Interviewer: Let's start with the target, a bacterial thioredoxin. What surface does the binder cover?

Designer: It covers the face around the active site, where thioredoxin carries the pair of cysteines it uses for redox chemistry. There is an exposed tryptophan beside those cysteines, then a proline and an arginine at the start of the helix that follows. Next to them lies a loop with two valines, a serine and an isoleucine. So the surface is largely nonpolar, with a few polar and charged groups around it. Everything we discuss, the structures as well as the changes in binding, comes from calculation; nothing here has been measured at the bench.

Interviewer: Here are the two chains, each numbered from its first residue.
Target, thioredoxin: MASQDVLILDAKTFDLEITKKGGGPLLVDFWAEWCGPCRIMGPIVDKVAARFKGTARVGKVDVDENQALAARYAVVSIPTLLLFKDGQVVEHLVGTTTEENLVRLIEQHNS
Starting binder, 87 residues: GMEAAIEAMEEEAEELEERGLSGEDLLREFVKYLREFWEENEELAEYVRERYGEGELAFELFQSNFQFFARTNKGSFKERVRAFFNQ

A model of the two together, with the target as the first chain:
């Protein structure tokens, strides 16, 4: 079950979030239902969202419903996590990762 | 070598299509084949190891990336199989 702290993003809501001022870094998890390893990332992404509530944002993009958005950022495999700061990709992670690594990367870009 | 492995995977892709499989069913059956082939074929095993690492997680990342490619690229399924490995 996705946390209430995790944004469910499509092309429209993604554009709103990426241009929003004052929200801090935005971590985006590109996933699909058929992607086994993506299920490993779900609970991890939920924990990160809860931890950074108020200082960073976390969202998920279903690539089956958002192929153009995935293509826009050259996402060619999943899971892929992108960290955005000020509208720009500042971190690009392919495959699974740990909560500890995501926390470290977000803190590096959070101010 | 790896060309022979690609030809084998193309042959299976054709066989599944000839049995009438398409869409999600085709991908599901082909991924089952890929797991068996990965376990027994040294060339695919090395391909996966070099790009995705070791063990079950590596295979799962490999097959998920294959599915991503197959769902987002054009051409016959056989053509997409070859294109994935030649990219």
């Amino acid at each position: 079950m996705a946390s209430q702290d995790v944004l469910i993003l499509d092309a429209k809501t993604f554009d709103l979030e990426i241009t929003k001022k004052g929200g801090g870094p935005l971590l985006v998890d590109f996933w699909a239902e058929w992607c086994g390893p993506c299920r490993i990332m779900g609970p991890i992404v939920d924990k990160v969202a809860a931890r950074f509530k108020g200082t960073a944002r976390v969202g998920k993009v279903d690539v089956d419903e958002n192929q153009a958005l995935a293509a826009r950022y050259a996402v060619v495999s999943i899971p892929t996590l992108l960290l955005f700061k000020d509208g720009q990709v500042v971190e690009h992670l392919v495959g699974t990762t740990t909560e500890e690594n995501l926390v470290r990367l977000i803190e590096q870009h959070n101010s | 070598g790896m060309e022979a492995a690609i030809e084998a995977m193309e042959e299976e892709a054709e066989e599944l299509e000839e049995r009438g499989l398409s869409g999600e069913d085709l991908l599901r059956e082909f991924v089952k084949y890929l797991r068996e082939f990965w376990e027994e074929n040294e060339e695919l095993a090395e391909y996966v190891r070099e790009r995705y690492g070791e063990g079950e997680l590596a295979f799962e990342l490999f097959q998920s990336n294959f599915q991503f490619f197959a769902r987002t690229n054009k051409g016959s399924f056989k053509e997409r199989v070859r294109a994935f490995f030649n990219q």
Which part of the binder meets the target?

Designer: Helix 4 does the work. In the starting model, the binder's L57, E60 and L61 rest against the target's P37. N65 touches the target's S77. Q67 and R71 lie against the target's W34, and F68 sits in the middle, touching W34, V63, V75, V76, S77 and I78 of the target. That starting design is the first current lead.

Interviewer: The first step is a single mutation, E to D at position 54. What does E54 do?

Designer: It sits in a loop of the binder, a few residues before L57, and has no steady contact with the target. The mutation leaves predicted binding essentially unchanged, so the current lead stays as it is. D54 has no steady target contact either. That fits a small change, one acidic side chain for a slightly shorter one, away from the interface.

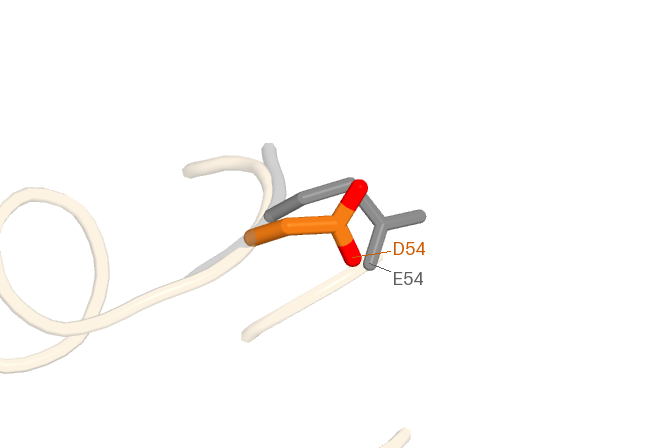
Close-up of E54D in the binder, with the old side chain in gray and the new one in orange; no target residue is near enough to be drawn. These views use one predicted model apiece and draw its polar contacts as dashes; some don't hold up in repeat predictions, and the text doesn't count them.

Interviewer: The next step has two mutations: L to Q at position 61 and F to L at position 77. Where are they?

Designer: L61 is on helix 4, against the target's P37. F77 is on helix 5 and has no steady contact with the target. Together they bring a large improvement in predicted binding, and this pair becomes the current lead. Q61 still touches P37, and its side chain now hydrogen-bonds to the backbone of the target's I78. L57 also picks up the target's I40. Glutamine can form that hydrogen bond and leucine can't, which probably helps, but the two mutations are never separated, so the share due to F77L stays unknown.

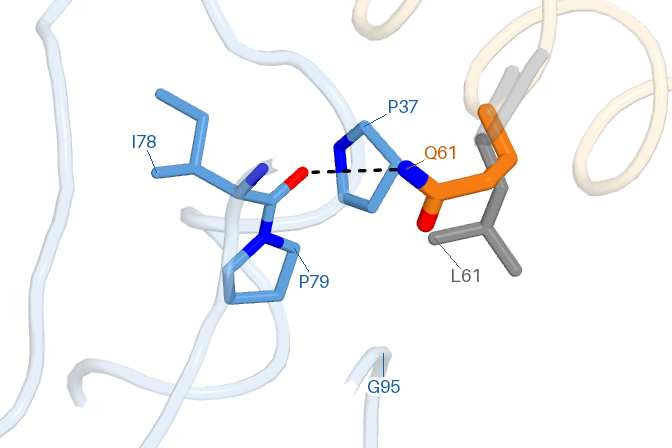
Close-up of L61Q, with the target's P37, I78, P79 and G95.

Interviewer: Now F to V at position 68, on the current lead.

Designer: F68 is the central side chain of helix 4. In this lead it touches the target's W34, V75, V76, S77 and I78. With valine there, predicted binding is greatly reduced, and the current lead stands. The model doesn't settle on a dependable placement for the variant, so there are no new contacts to describe. Valine is nonpolar too, but it is smaller and has no aromatic ring, so it probably fills this patch poorly.

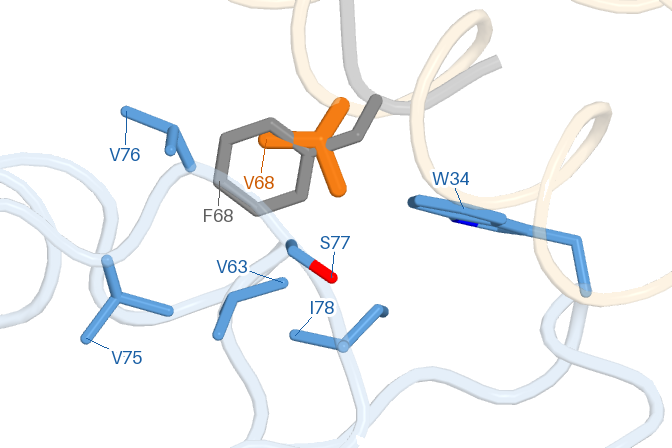
Close-up of F68V, with the target's W34, V63, V75, V76, S77 and I78.

Interviewer: Two mutations again: Q to E at position 67 and R to Q at position 71. What do the old residues touch?

Designer: Both lie against the target's W34. The pair is predicted to bind far more weakly, and it is dropped. Its placement is too uncertain to show what E67 and Q71 would touch. Both mutations make this end of the helix more negative, one by adding an acid and the other by removing a positive charge. That may suit the surface badly, since the target's D64 is close by. The step can't say which mutation matters more.

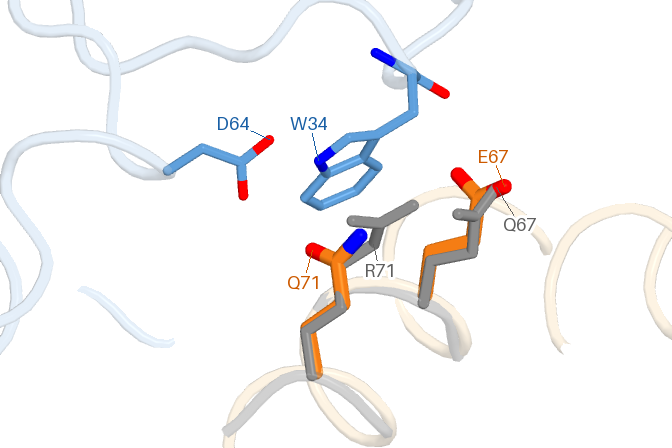
Close-up of Q67E and R71Q laid onto the earlier design's pose, with the target's W34 and D64.

Interviewer: What about E to K at position 60?

Designer: E60 sits on helix 4 against the target's P37, in the neighborhood of the target's R39. Lysine causes a large drop in predicted binding, so the current lead doesn't change. No trustworthy pose comes out for K60. The likely problem is charge: the mutation replaces a negative side chain with a positive one near an arginine.

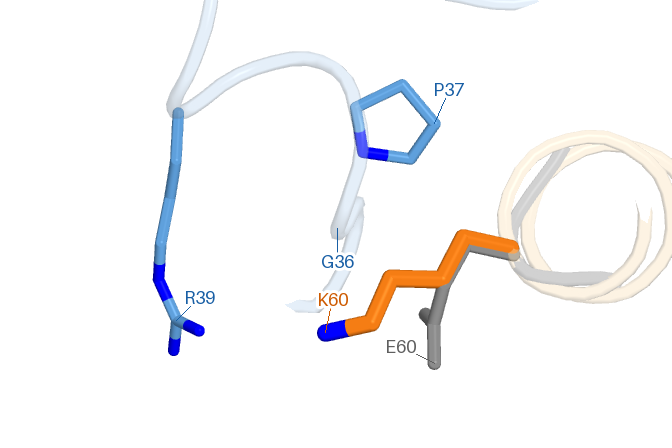
Close-up of E60K laid onto the earlier design's pose, with the target's G36, P37 and R39.

Interviewer: The next pair is N to L at position 65 and R to S at position 71.

Designer: N65 makes only slight contact with the target's S77 and I78, while R71 lies along W34. Predicted binding is reduced by a wide margin, and the pair isn't carried forward. The model leaves the variant without a reliable position. S71 is short and uncharged, so it can't replace the long, positive arginine; L65 also puts a nonpolar group near a serine. Either could contribute, and the step doesn't separate them.

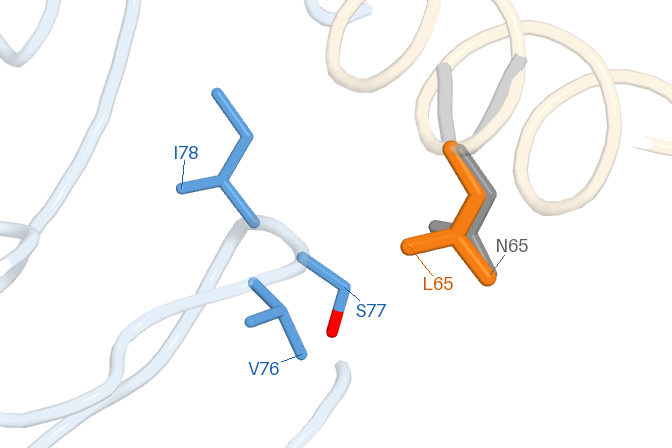
Close-up of N65L laid onto the earlier design's pose, with the target's V76, S77 and I78.

Interviewer: Now position 71 by itself, R to E.

Designer: The old contact is the same one, R71 against the target's W34. This single mutation is enough for predicted binding to fall sharply, and the lead is kept. Again, the variant's contacts can't be read with any confidence. Here the effect belongs to position 71 alone. Glutamate is shorter than arginine and reverses its charge, which is probably unfavorable with the target's D64 nearby.

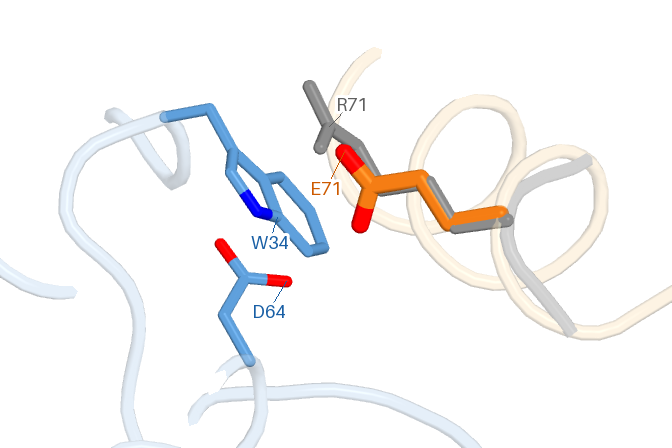
Close-up of R71E laid onto the earlier design's pose, with the target's W34 and D64.

Interviewer: Next, L to D at position 57 together with E to W at position 60.

Designer: L57 touches the target's P37 and I40, and E60 touches P37. With both replaced, predicted binding is much poorer, and the current lead remains. There is no well-defined pose to compare. D57 sets a charge against a nonpolar spot, while W60 swaps an acid for a bulky, uncharged ring. Both look like poor matches, but the blame can't be divided.

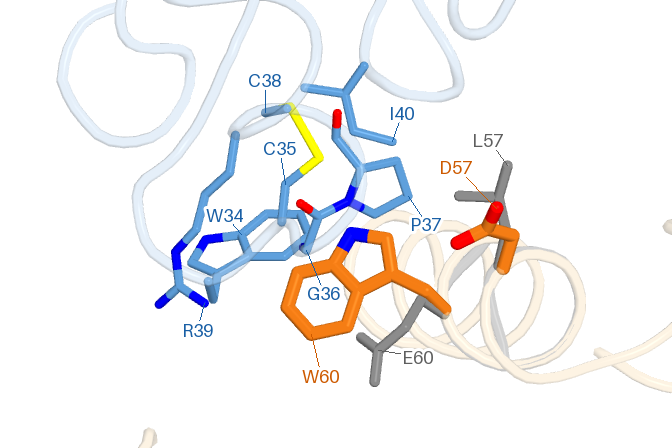
Close-up of L57D and E60W laid onto the earlier design's pose, with the target's W34, C35, G36, P37, C38, R39 and I40.

Interviewer: V to A at position 31. Is that at the interface?

Designer: No, V31 is on helix 2 and has no steady contact with the target. Predicted binding is improved, though less dramatically than with the L61Q and F77L pair, and the variant becomes the current lead. A31 doesn't touch the target either. What appears elsewhere is a hydrogen bond from the side chain of the binder's S64 to the backbone of the target's I78. The contacts don't explain how a smaller side chain on helix 2 would bring that about.

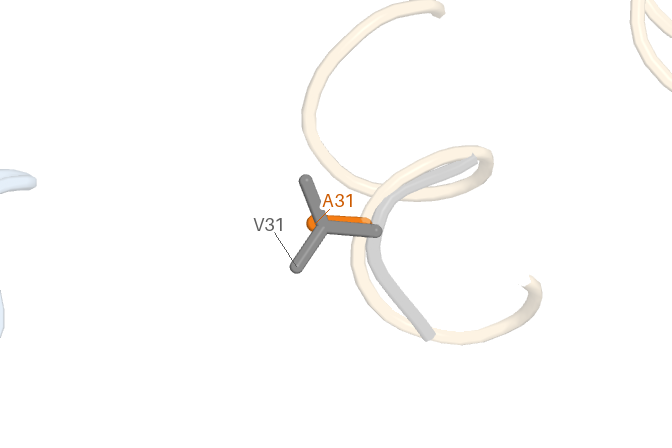
Close-up of V31A on the binder's helix 2; no target residue is near enough to be drawn.

Interviewer: On that lead, S to W at position 64 and F to Q at position 68.

Designer: S64 now holds the hydrogen bond to the backbone of I78. F68 touches the target's W34, V63, V75, V76, S77 and I78. The double mutant's predicted binding is greatly reduced, and it goes no further. Its pose is too unsure to interpret. Q68 gives up an aromatic, nonpolar side chain for a polar one, and W64 is far bulkier than serine, so both positions may be at fault.

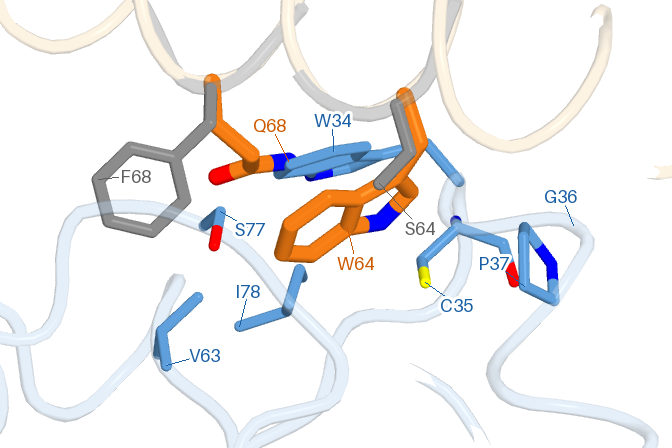
Close-up of S64W and F68Q laid onto the earlier design's pose, with the target's W34, C35, G36, P37, V63, S77 and I78.

Interviewer: And the same F to Q at position 68, now with S to I at position 64?

Designer: The old contacts are those I just gave. The outcome is another large loss in predicted binding, with the lead unchanged. This variant has no dependable placement either. I64 can't make serine's side-chain hydrogen bond, and Q68 is again a polar replacement in a nonpolar patch. Since F68Q appears in both pairs, neither pair isolates position 64.

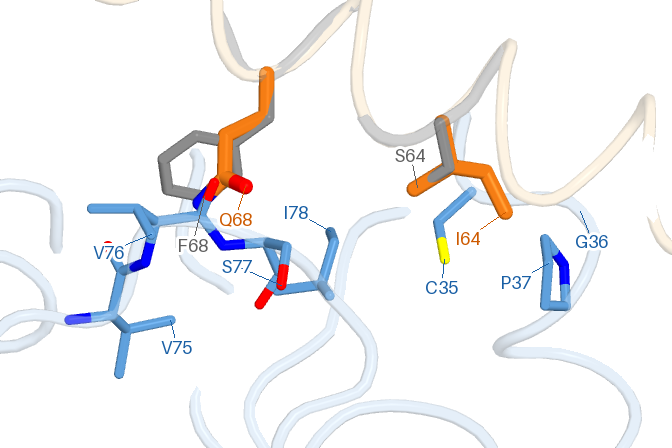
Close-up of S64I and F68Q laid onto the earlier design's pose, with the target's C35, G36, P37, V75, V76, S77 and I78.

Interviewer: Back to position 65, this time N to D.

Designer: N65 is still only at the edge of the target's S77 and I78. With aspartate, predicted binding is improved, and this becomes the current lead. D65 forms a hydrogen bond with S77, while F68 no longer touches that serine. A charged aspartate is a strong hydrogen-bond partner for a serine hydroxyl, which is a plausible reason. Asparagine could in principle bond there too, but the model shows it making only slight contact.

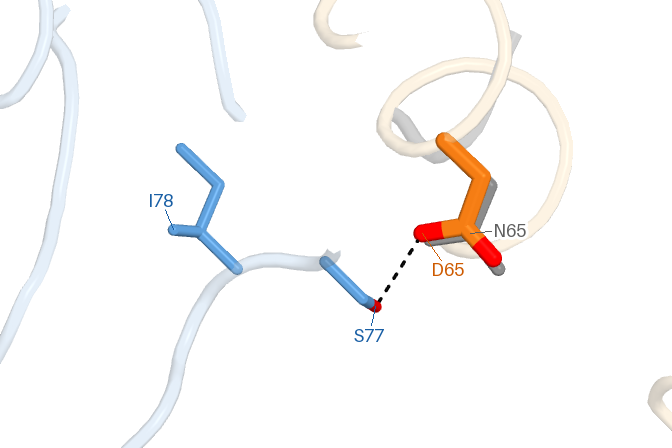
Close-up of N65D, with the target's S77 and I78.

Interviewer: S to G at position 64, with nothing else changed?

Designer: S64 is hydrogen-bonded through its side chain to the backbone of I78. Glycine takes a heavy toll on predicted binding, so the lead is kept. The variant's own contacts can't be read reliably. Glycine has no side chain and so can't make that bond, which is the simplest explanation. This time position 64 is tested alone.

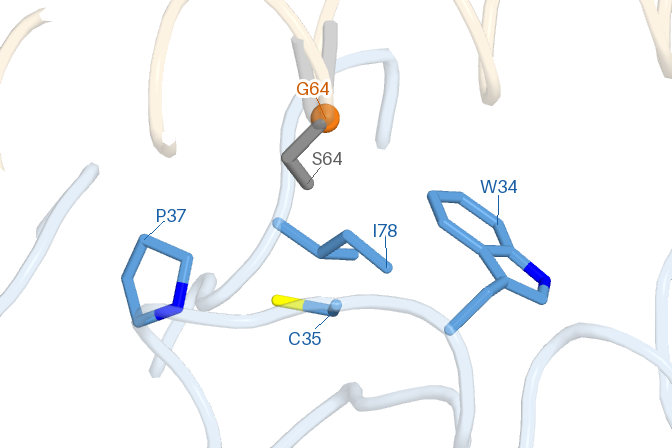
Close-up of S64G, with the target's W34, C35, P37 and I78.

Interviewer: Now two isoleucines: L to I at position 57 and R to I at position 71.

Designer: L57 rests against the target's P37, and R71 against W34. Predicted binding is again far lower, and the lead holds. This variant does have a readable pose. I57 only grazes the target's I40, and I71 sits against D64 instead of W34. S64 touches C35 but loses its hydrogen bond to I78, and F68 regains S77 but loses I78. A nonpolar side chain beside an acidic one is a poor match, so I71 is a likely contributor, though L57I may matter as well.

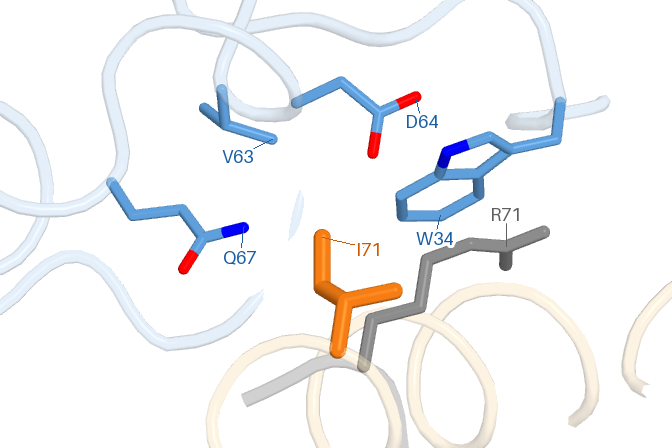
Close-up of R71I, with the target's W34, V63, D64 and Q67.

Interviewer: R to E at position 71 comes up again, now on the newer lead.

Designer: R71 is against W34, as before. The result repeats too: predicted binding is greatly reduced, and the lead stays. E71 has no clear placement here either. The changes made to the lead since the first attempt don't rescue it, which fits the same inference about reversed charge.

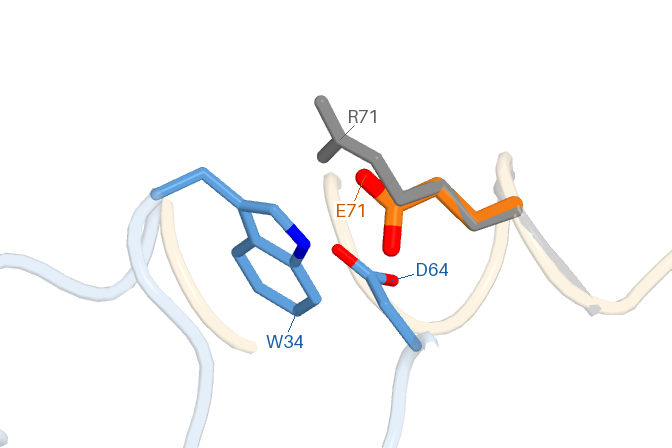
Close-up of R71E on the newer lead, laid onto the earlier design's pose, with the target's W34 and D64.

Interviewer: E to N at position 60, with Q to E at position 67?

Designer: In this lead E60 touches P37 and also forms a salt bridge with the target's R39. Q67 lies against W34. The pair is predicted to bind much less well, and the lead is retained. N60 still touches P37 and E67 still touches W34, but the salt bridge is gone. Asparagine has no charge to offer R39, which probably costs something. Whether E67 adds to the loss is open.

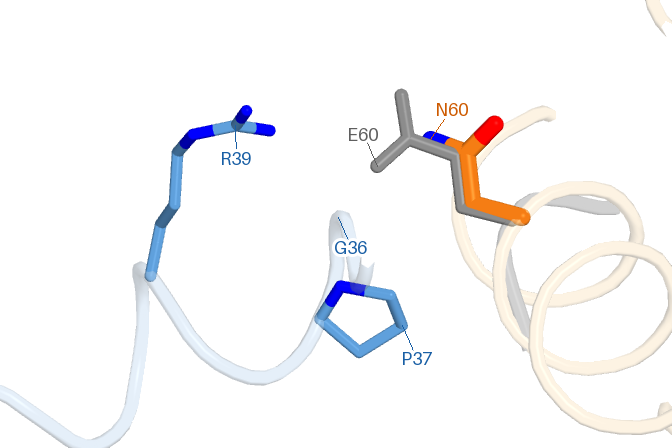
Close-up of E60N, with the target's G36, P37 and R39.

Interviewer: So which design is the best overall?

Designer: The one carrying L61Q, F77L, V31A and N65D. Its predicted binding is greatly improved over the starting design, and its modelled interface is well defined.
Final binder: GMEAAIEAMEEEAEELEERGLSGEDLLREFAKYLREFWEENEELAEYVRERYGEGELAFEQFQSDFQFFARTNKGSLKERVRAFFNQ

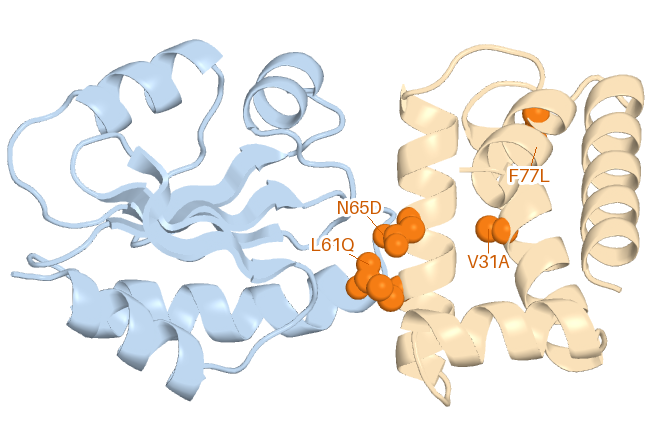
The whole final complex, with the target in pale blue, the binder in pale orange, and the side chains that differ from the start as orange spheres.

Interviewer: What does this target want from a binder?

Designer: The predictions favor a helix with a large aromatic side chain at its center. F68 fills the nonpolar patch formed by the target's W34, V63, V75, V76 and I78. Valine fails there alone, and glutamine fails in both pairs that include it.

Around that center, the needs are more specific. Position 71 favors a long, positive arginine against W34: glutamate fails alone twice, and glutamine, serine and isoleucine fail in pairs. Position 60 favors an acid facing R39. Lysine fails alone, while tryptophan and asparagine fail alongside other mutations. Position 64 favors a small side chain with a hydroxyl for the backbone of I78, since glycine fails alone. Position 65 favors aspartate, which can bond to S77.

Interviewer: And where is the advice less certain?

Designer: At positions 57, 61 and 67. Leucine at 57 looks right for the nonpolar spot at P37, but its replacements were tried only in pairs. Glutamine at 61 touches P37 and reaches the backbone of I78, yet it arrived together with F77L. Glutamine at 67 seems preferable to glutamate, again only from pairs. V31A shows that a residue away from the interface can matter in the predictions, for reasons the contacts don't reveal.

What to avoid is clearer: shrinking the central aromatic or making it polar, putting positive charge near R39, and putting negative charge in place of the arginine beside W34.